User: The target is the 16S rRNA methyltransferase RsmG from Candidatus Pelagibacteraceae, or possibly one domain of it: MQKEEVLQILKKKIGFSYNSVDKLEIYHDFLIKSNKKYNLISKNTEKNIWHRHILDSAQLLLFINLKSKTVIVDLGTGAGFPGLVLAIYGDSIPFHVKLYEKSPVKRAFLREIIKKLTLKKC

The starting binder is a nanobody: QVQLVESGGGLVQAGGSLRLSCAASGFTPGYYIMYWYRQAPGKEREWVAAIDSSDGDTEYADSVKGRFTISRDNAKNTVYLQMNSLKPEDTAVYYCYVNRGGQYWGQGTQVTVSA

The two are predicted to dock like this:
Amino acid sequence: MQKEEVLQILKKKIGFSYNSVDKLEIYHDFLIKSNKKYNLISKNTEKNIWHRHILDSAQLLLFINLKSKTVIVDLGTGAGFPGLVLAIYGDSIPFHVKLYEKSPVKRAFLREIIKKLTLKKC
Amino acid sequence: QVQLVESGGGLVQAGGSLRLSCAASGFTPGYYIMYWYRQAPGKEREWVAAIDSSDGDTEYADSVKGRFTISRDNAKNTVYLQMNSLKPEDTAVYYCYVNRGGQYWGQGTQVTVSA
């Protein structure tokens, strides 16, 4: 599945705002750039990020009824899947995502991208 | 390679109107979303409006919905922001923006709305 097709599904079917779609693109670009330095994800993962990771993470939203004060916990989020994708969707909705990651390098990446995207509910 | 140039800013009284233009060049053919953002003095840059290049679908920030209209002219590769019923709170530098393998910003055009 091509990136353009993924973006259309995210907007039209799942309901990401265009502002949130921009944040997903920034997250993707920063992850690819960071991966050149820190090997956060495998090269096979890198090839399939939009379909196998971003879209798959976002599809959880079709099965979850997010309401005010909902808290989602992502244990072992790694490079932020699924938790950051959900947090980007929910930036305009009153629910929270808690990300847990043991690796100091991955935690530093997560803190930096959360700051870069101004994610208030992580 | 991608270049965005805004125009149409100026000084206007509250209740007035302005039309901003964003001329885009250096695009390869394909899908993109064009955005307007604004930044008031002492505040963070905030999203204002977006338009989808494929079907012309639009979306607006709540603070401008019903007053601003984003549109595009594909033949001229230009995106517009029609701003009506302007308020002093709309005073800001307005930027067009696209993310296409990188973040590309225009240099901005000043809009000042006097009471």
């Amino acid at each position: 599945m091509q990136k353009e097709e993924v973006l259309q599904i995210l907007k039209k079917k799942i309901g990401f705002s265009y502002n949130s779609v921009d944040k997903l693109e920034i997250y993707h670009d920063f992850l690819i750039k960071s991966n050149k330095k820190y090997n956060l994800i495998s090269k096979n993962t890198e090839k399939n990020i939009w379909h196998r990771h971003i879209l798959d993470s976002a599809q959880l939203l079709l099965f979850i009824n997010l309401k005010s004060k909902t808290v989602i916990v992502d244990l072992g989020t790694g490079a932020g899947f699924p938790g950051l994708v959900l947090a980007i969707y929910g930036d305009s909705i009153p629910f929270h995502v808690k990300l847990y990651e043991k690796s100091p390098v991955k935690r530093a990446f997560l803190r930096e991208i959360i700051k870069k995207l101004t994610l208030k509910k992580c | 390679q991608v270049q965005l140039v805004e125009s149409g800013g100026g000084l206007v009284q509250a209740g007035g109107s302005l039309r901003l233009s964003c001329a885009a060049s250096g695009f390869t053919p394909g899908y993109y979303i064009m955005y307007w953002y604004r930044q008031a003095p002492g505040k963070e840059r905030e999203w204002v409006a977006a338009i989808d290049s494929s079907d012309g679908d639009t979306e607006y920030a709540d603070s401008v919905k019903g007053r601003f209209t984003i549109s595009r002219d594909n033949a001229k590769n230009t995106v517009y922001l029609q701003m009506n019923s302007l308020k002093p709170e709309d005073t800001a530098v307005y930027y067009c923006y696209v993310n296409r393998g990188g973040q590309y910003w225009g240099q901005g055009t000043q809009v000042t709305v006097s009471a």

Where do they meet?

Advisor: Every structure and outcome here is computed, and none is measured. Residues are numbered sequentially along each chain, without an antibody scheme.

The site is mostly helical and centres on target Y18, which binder I33, Y35, A50, D52, D57 and E59 surround. On one side, target K11 and K12 pair with acidic residues in CDR2. On the other, target D22 meets CDR1 and CDR3.

User: What does A50G do as a first step?

Advisor: It is predicted to weaken binding, so the starting design remains the baseline, the best design so far. In CDR2, A50 rests its methyl group against target Y18, whereas the glycine variant has no reliable modelled placement. Removing the methyl may leave a gap or loosen the backbone.

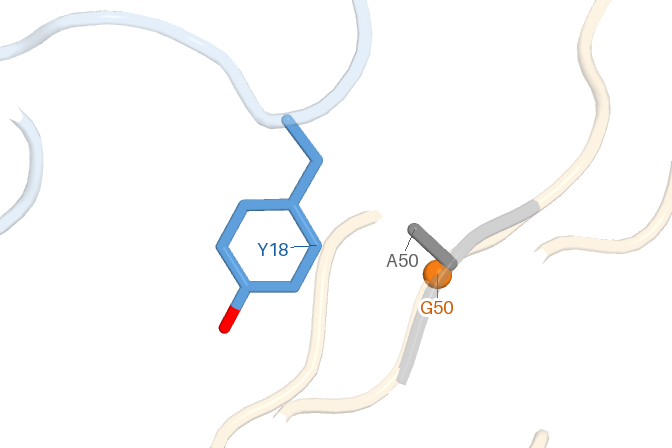
A50G beside target Y18, with the old side chain gray, the new one orange and target residues blue. These views use one predicted model apiece and draw its polar contacts as dashes; a bond that most other predictions lack is treated as absent in the text.

User: What about D57W?

Advisor: Computed binding goes down sharply, and the edit is dropped. D57 in CDR2 forms a salt bridge with target K12 and a hydrogen bond with target Y18. Tryptophan yields no trustworthy complex, plausibly because it removes the charge and adds considerable bulk.

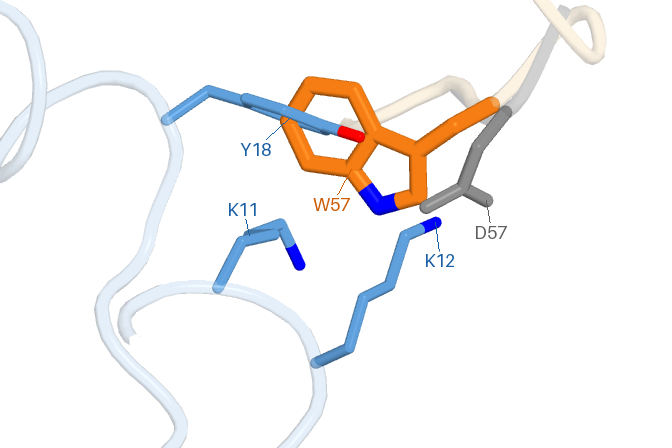
D57W overlaid on the baseline pose, with target K11, K12 and Y18.

User: And E59Y?

Advisor: That variant is predicted to bind far worse and is set aside. E59 in CDR2 pairs with target K11, lies against target S17 and Y18, and hydrogen-bonds to the latter's backbone. The variant's position is uncertain, but a rigid ring may fit poorly where glutamate can bend.

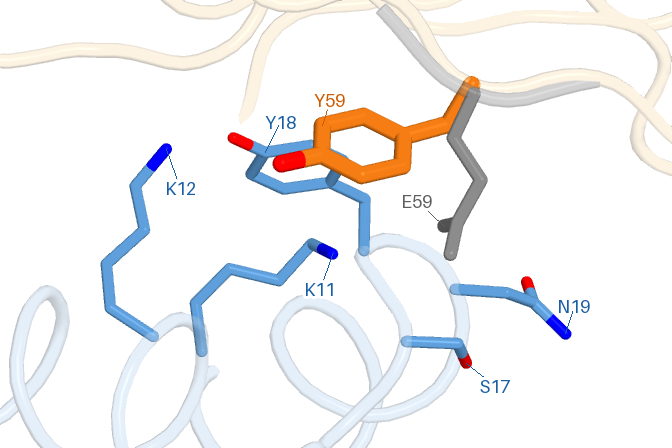
E59Y overlaid on the baseline pose, near target K11, S17 and Y18.

User: How does E59P compare with the baseline?

Advisor: It is predicted to be tolerated, with no clear gain, so E59 stays. Proline retains only the packing against target Y18, while binder Y31 and D52 take up target K11. Hydrogen bonds from binder Y31, Y37 and N99 to target Q8, N19 and D22, respectively, disappear. The salt bridge at 59 thus seems replaceable when the substitute is compact and neighbours compensate.

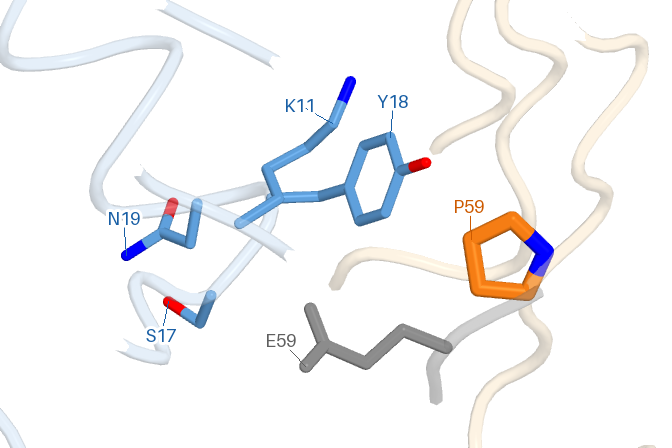
E59P with target K11, S17, Y18 and N19.

User: What happens with P29D?

Advisor: Computed binding goes up, and this becomes the baseline. Neither proline nor aspartate at this CDR1 position touches the target consistently. Binder I33 gains packing against target V21, so the benefit may come indirectly from a change in the loop's shape.

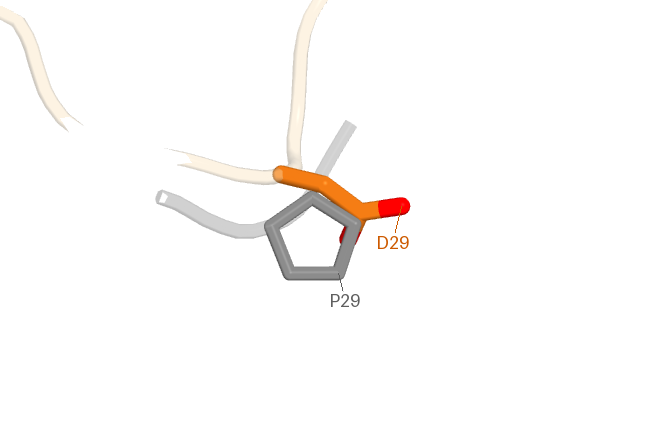
P29D in the binder, with no target residue near enough to draw.

User: What about Y31F/D52N/S54R/Y97K?

Advisor: The combination is predicted to strengthen binding, and all four edits carry forward. In CDR2, R54 trades serine's hydrogen bond to target Q8 for a salt bridge with target E4. In CDR3, K97 still lies against target D22, with a salt bridge replacing tyrosine's hydrogen bond.

F31 in CDR1 keeps its packing against target E4 and L7 but loses the bond to Q8, while binder N52 preserves aspartate's contacts with target Q8 and Y18. Elsewhere, framework Y37 bonds to target D22, binder D57 settles against target Y18, and binder I33 leaves target V21. Better charge matching is a plausible explanation, though no single edit can take the credit.

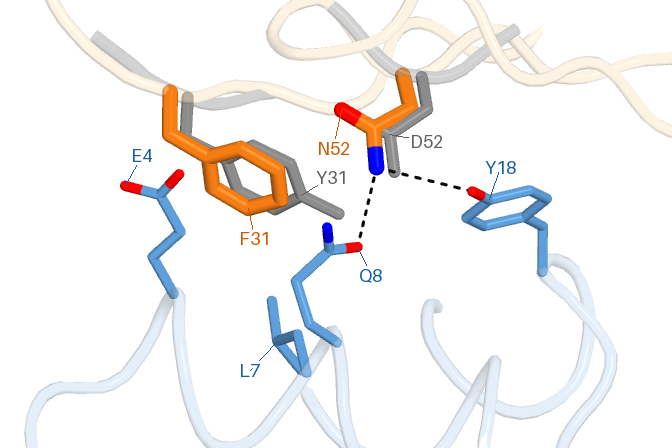
The Y31F/D52N edits with target E4, L7, Q8 and Y18.

User: And S53N?

Advisor: Computed binding is essentially unchanged, and S53 stays. Neither side chain at this CDR2 position makes lasting contact with the target, which probably explains the indifference.

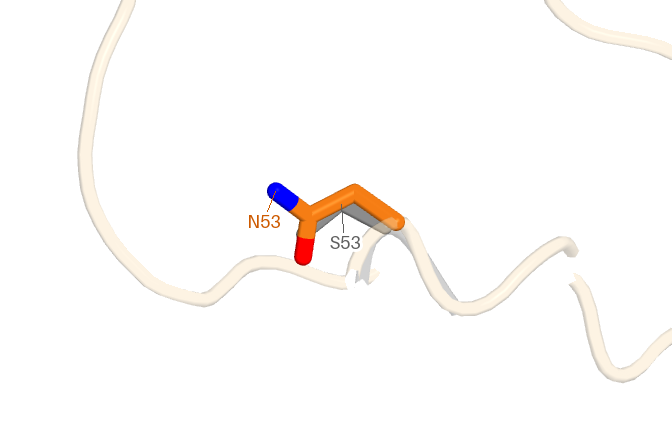
S53N in the binder, with no target residue near enough to draw.

User: How does I33R fare?

Advisor: It underperforms badly in silico and is discarded. I33 in CDR1 offers target Y18 a hydrophobic surface. Arginine gives no dependable binding arrangement, suggesting that a long, charged side chain is hard to accommodate beside that ring.

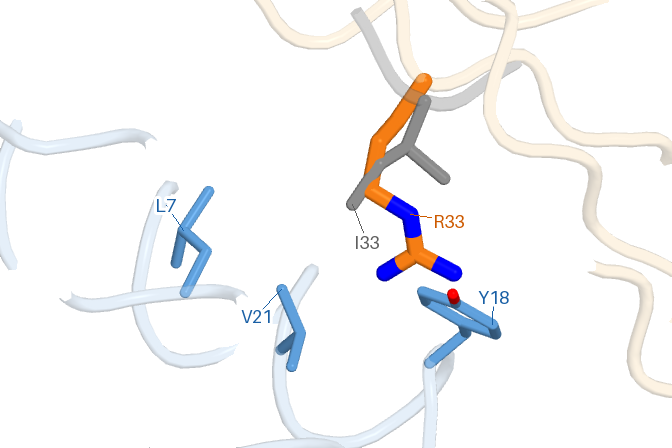
I33R overlaid on the baseline pose, with target L7, Y18 and V21.

User: What does Y35F/R54K/D55T/D57S do?

Advisor: It is predicted to weaken binding greatly, so the baseline holds. F35 in CDR1 still lies against target Y18 and D22 but lacks the hydroxyl that bonds to the D22 backbone. Binder K54 keeps the salt bridge with target E4.

In CDR2, T55 and S57 only graze target Y18, and the aspartates' salt bridges to target K12 vanish, along with binder D57's hydrogen bond to Y18. Binder N52 also loses its bond to target Q8 and its packing against Y18. Leaving K12 unpaired may matter, but these edits are not separated.

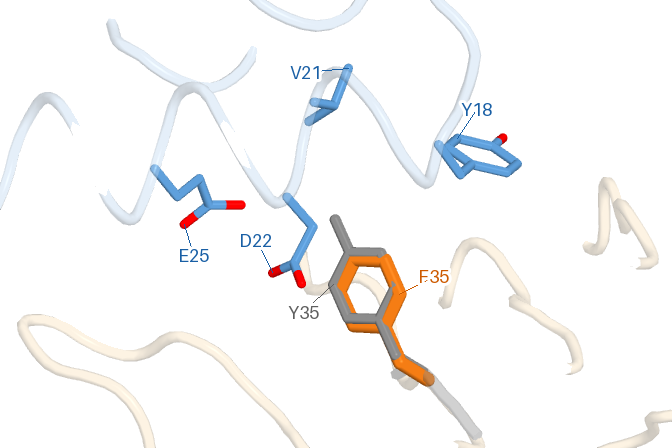
The Y35F edit with target Y18, V21, D22 and E25.

User: And Y35A/N52Y/D55E/D57H?

Advisor: Computed binding falls steeply, and none of these edits is kept. The original residues engage target Q8, K12, Y18 and D22, while the variant cannot be placed with confidence. Shrinking one neighbour of Y18 and enlarging others could spoil the fit, although this step cannot assign blame.

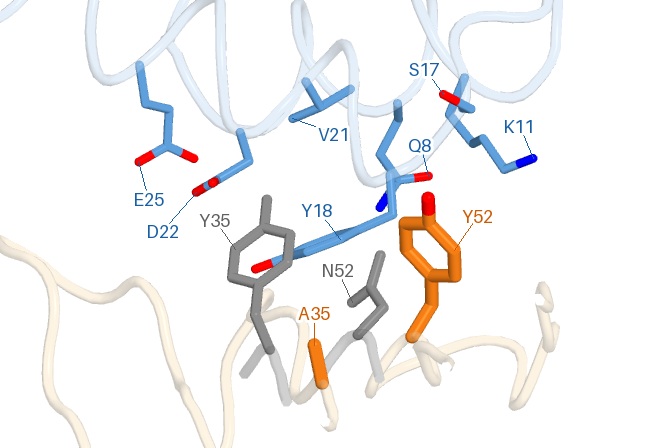
The Y35A/N52Y edits near target Q8, K11, Y18 and D22.

User: What about Y35N?

Advisor: It is predicted to bind about as well as the baseline, which keeps Y35. Asparagine gives up the ring's packing against target Y18 and D22 but hydrogen-bonds to D22, and framework W47 gains contact with Y18. An aromatic ring apparently is not essential here.

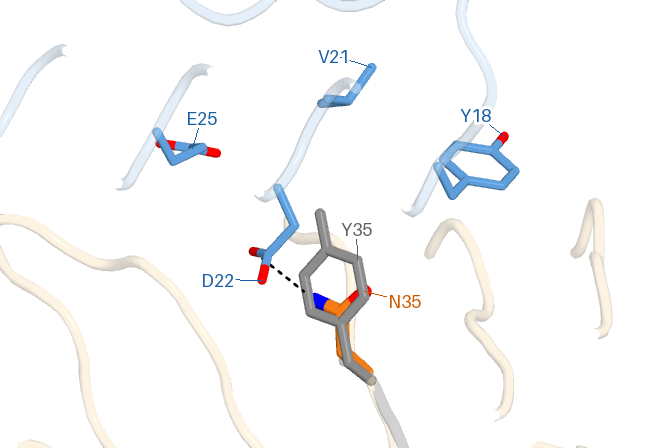
Y35N with target Y18, V21, D22 and E25.

User: What does N52Y do alone?

Advisor: It is predicted to be severely damaging, so N52 stays. Asparagine bonds to target Q8 and Y18 and nestles against the latter. No convincing complex emerges with tyrosine, which may be too large for a position that accepts aspartate and asparagine.

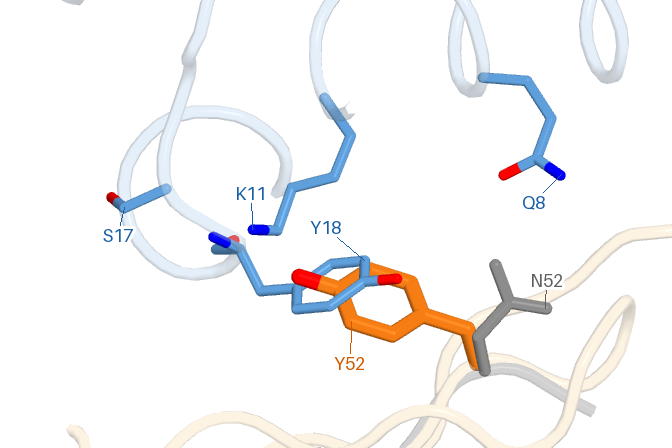
N52Y overlaid on the baseline pose, with target Q8, K11, S17 and Y18.

User: And Y35E?

Advisor: This variant is predicted to bind much worse and is dropped. It removes the ring lying against target Y18 and D22, and its own contacts are unresolved. Since asparagine is tolerated, the likelier problem is a negative charge close to target D22 and E25.

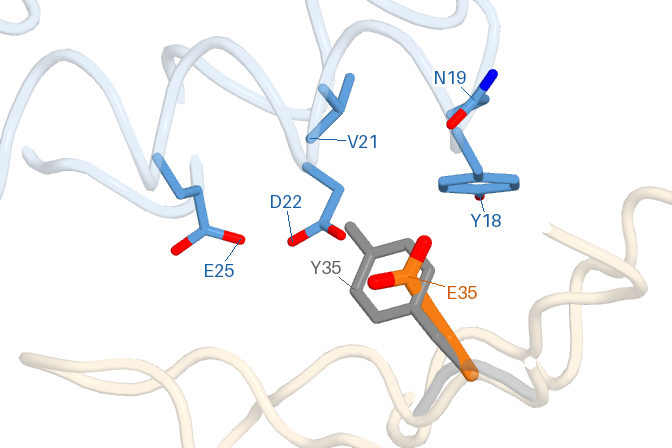
Y35E overlaid on the baseline pose, near target Y18, D22 and E25.

User: How does F31Y/N52D/R54G/K97Y fare?

Advisor: It underperforms in silico, leaving the baseline in place. Binder Y31 and D52 keep their predecessors' contacts, but G54 loses the salt bridge with target E4, and binder Y97 replaces the one with target D22 by a hydrogen bond. Binder Y37 also loses its bond to D22, and binder D57 its packing against target Y18. This nearly reverses the earlier combination at these positions and supports the charge-matching explanation without isolating it.

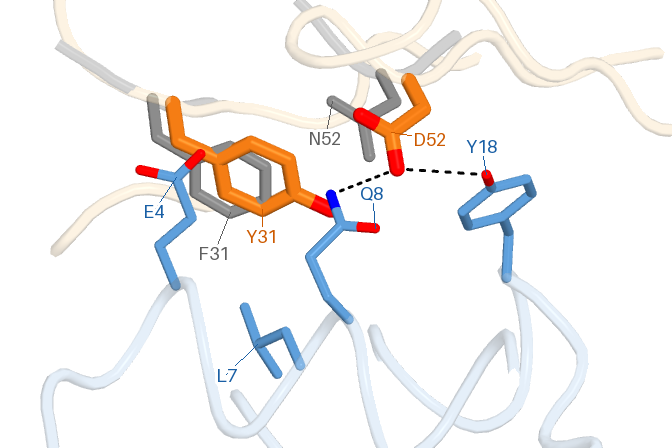
The F31Y/N52D edits with target E4, L7, Q8 and Y18.

User: What happens with D55N?

Advisor: The edit is predicted to be advantageous and joins the baseline. This CDR2 residue exchanges its salt bridge with target K12 for a hydrogen bond to target Q8, while binder D57 still pairs with K12. Binder Y35 gains a bond to target E25, but binder N52 loses its contacts with target Q8 and Y18. These mixed changes do not clearly explain the gain.

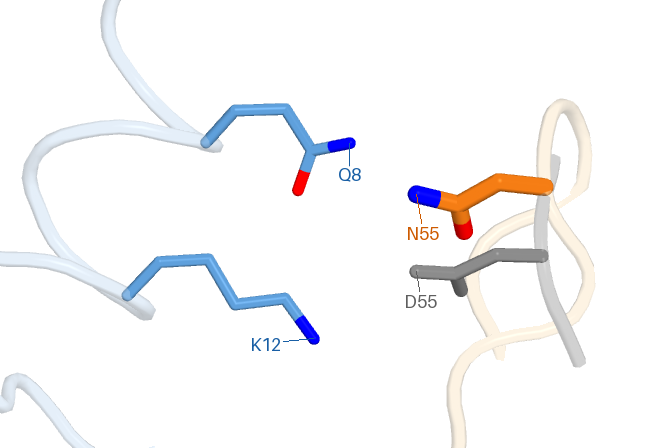
D55N with target Q8 and K12.

User: And Y35W?

Advisor: Computed binding goes down, so Y35 stays. Tryptophan bonds to the backbone of target Y18 and lies against target V21 and D22, giving up tyrosine's packing against Y18 and its bonds to target D22 and E25. Binder Y32 takes over from F31 at target E4 and L7, and binder N99 loses its bond to D22. The larger ring may be shifting CDR1.

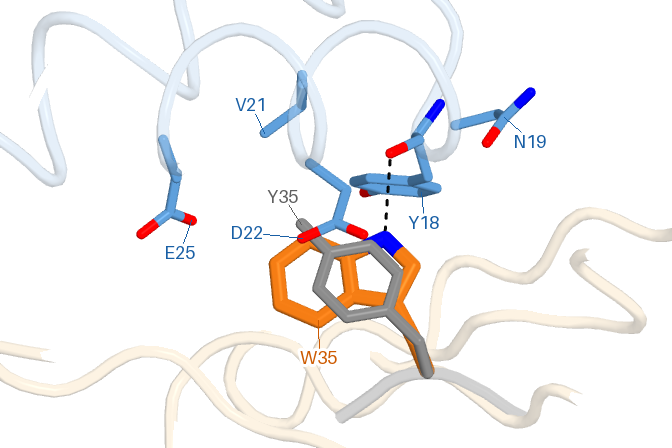
Y35W near target Y18, V21, D22 and E25.

User: What about R54E/D57N/G101N/G102P?

Advisor: Together they are predicted to be highly damaging, and none carries forward. No credible complex is available, so the old contacts are the only guide. R54E puts an acid opposite target E4, and D57N removes the charge that pairs with target K12. In CDR3, G101 and G102 bond to target D29 through their backbones, and proline has no amide hydrogen to donate. Any of these changes could contribute.

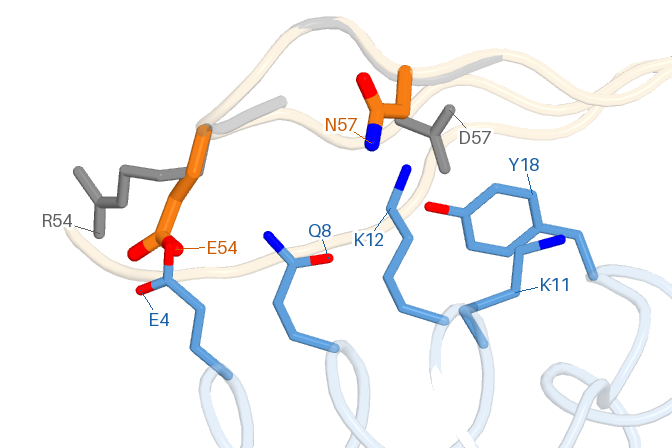
The R54E/D57N edits overlaid on the baseline pose, near target E4, K12 and Y18.

User: Which design is best overall?

Advisor: It is the one carrying P29D/Y31F/D52N/S54R/D55N/Y97K: QVQLVESGGGLVQAGGSLRLSCAASGFTDGFYIMYWYRQAPGKEREWVAAINSRNGDTEYADSVKGRFTISRDNAKNTVYLQMNSLKPEDTAVYYCKVNRGGQYWGQGTQVTVSA

It is predicted to bind far better than the starting design, with moderate confidence in the modelled interface.

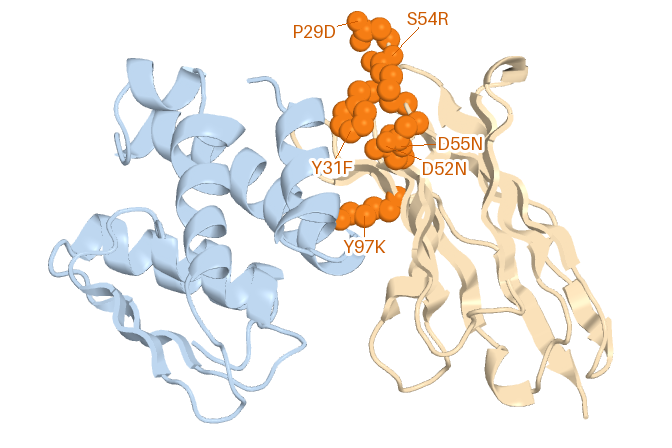
The final complex, with the target pale blue, the binder pale orange and side chains that differ from the start as orange spheres.

User: What does this target want from a binder?

Advisor: The predictions favor a close fit around target Y18, supplied by binder I33, Y35, A50, D57 and E59, with an aromatic residue at binder 31 covering target E4 and L7. They also favor locally matched charges. Binder D57 and E59 face target K12 and K11, while binder R54 and K97, supported only as part of combined edits, face target E4 and D22.

Compact, neutral polar side chains suit binder 52 and 55, aspartate is preferred to proline at binder 29, and the glycines at 101 and 102 offer their backbones to target D29. Asparagine at binder 35 and proline at 59 are tolerated.

The predictions argue against bulky aromatics at binder 52, 57 or 59, arginine at 33, glycine at 50, and glutamate or tryptophan at 35.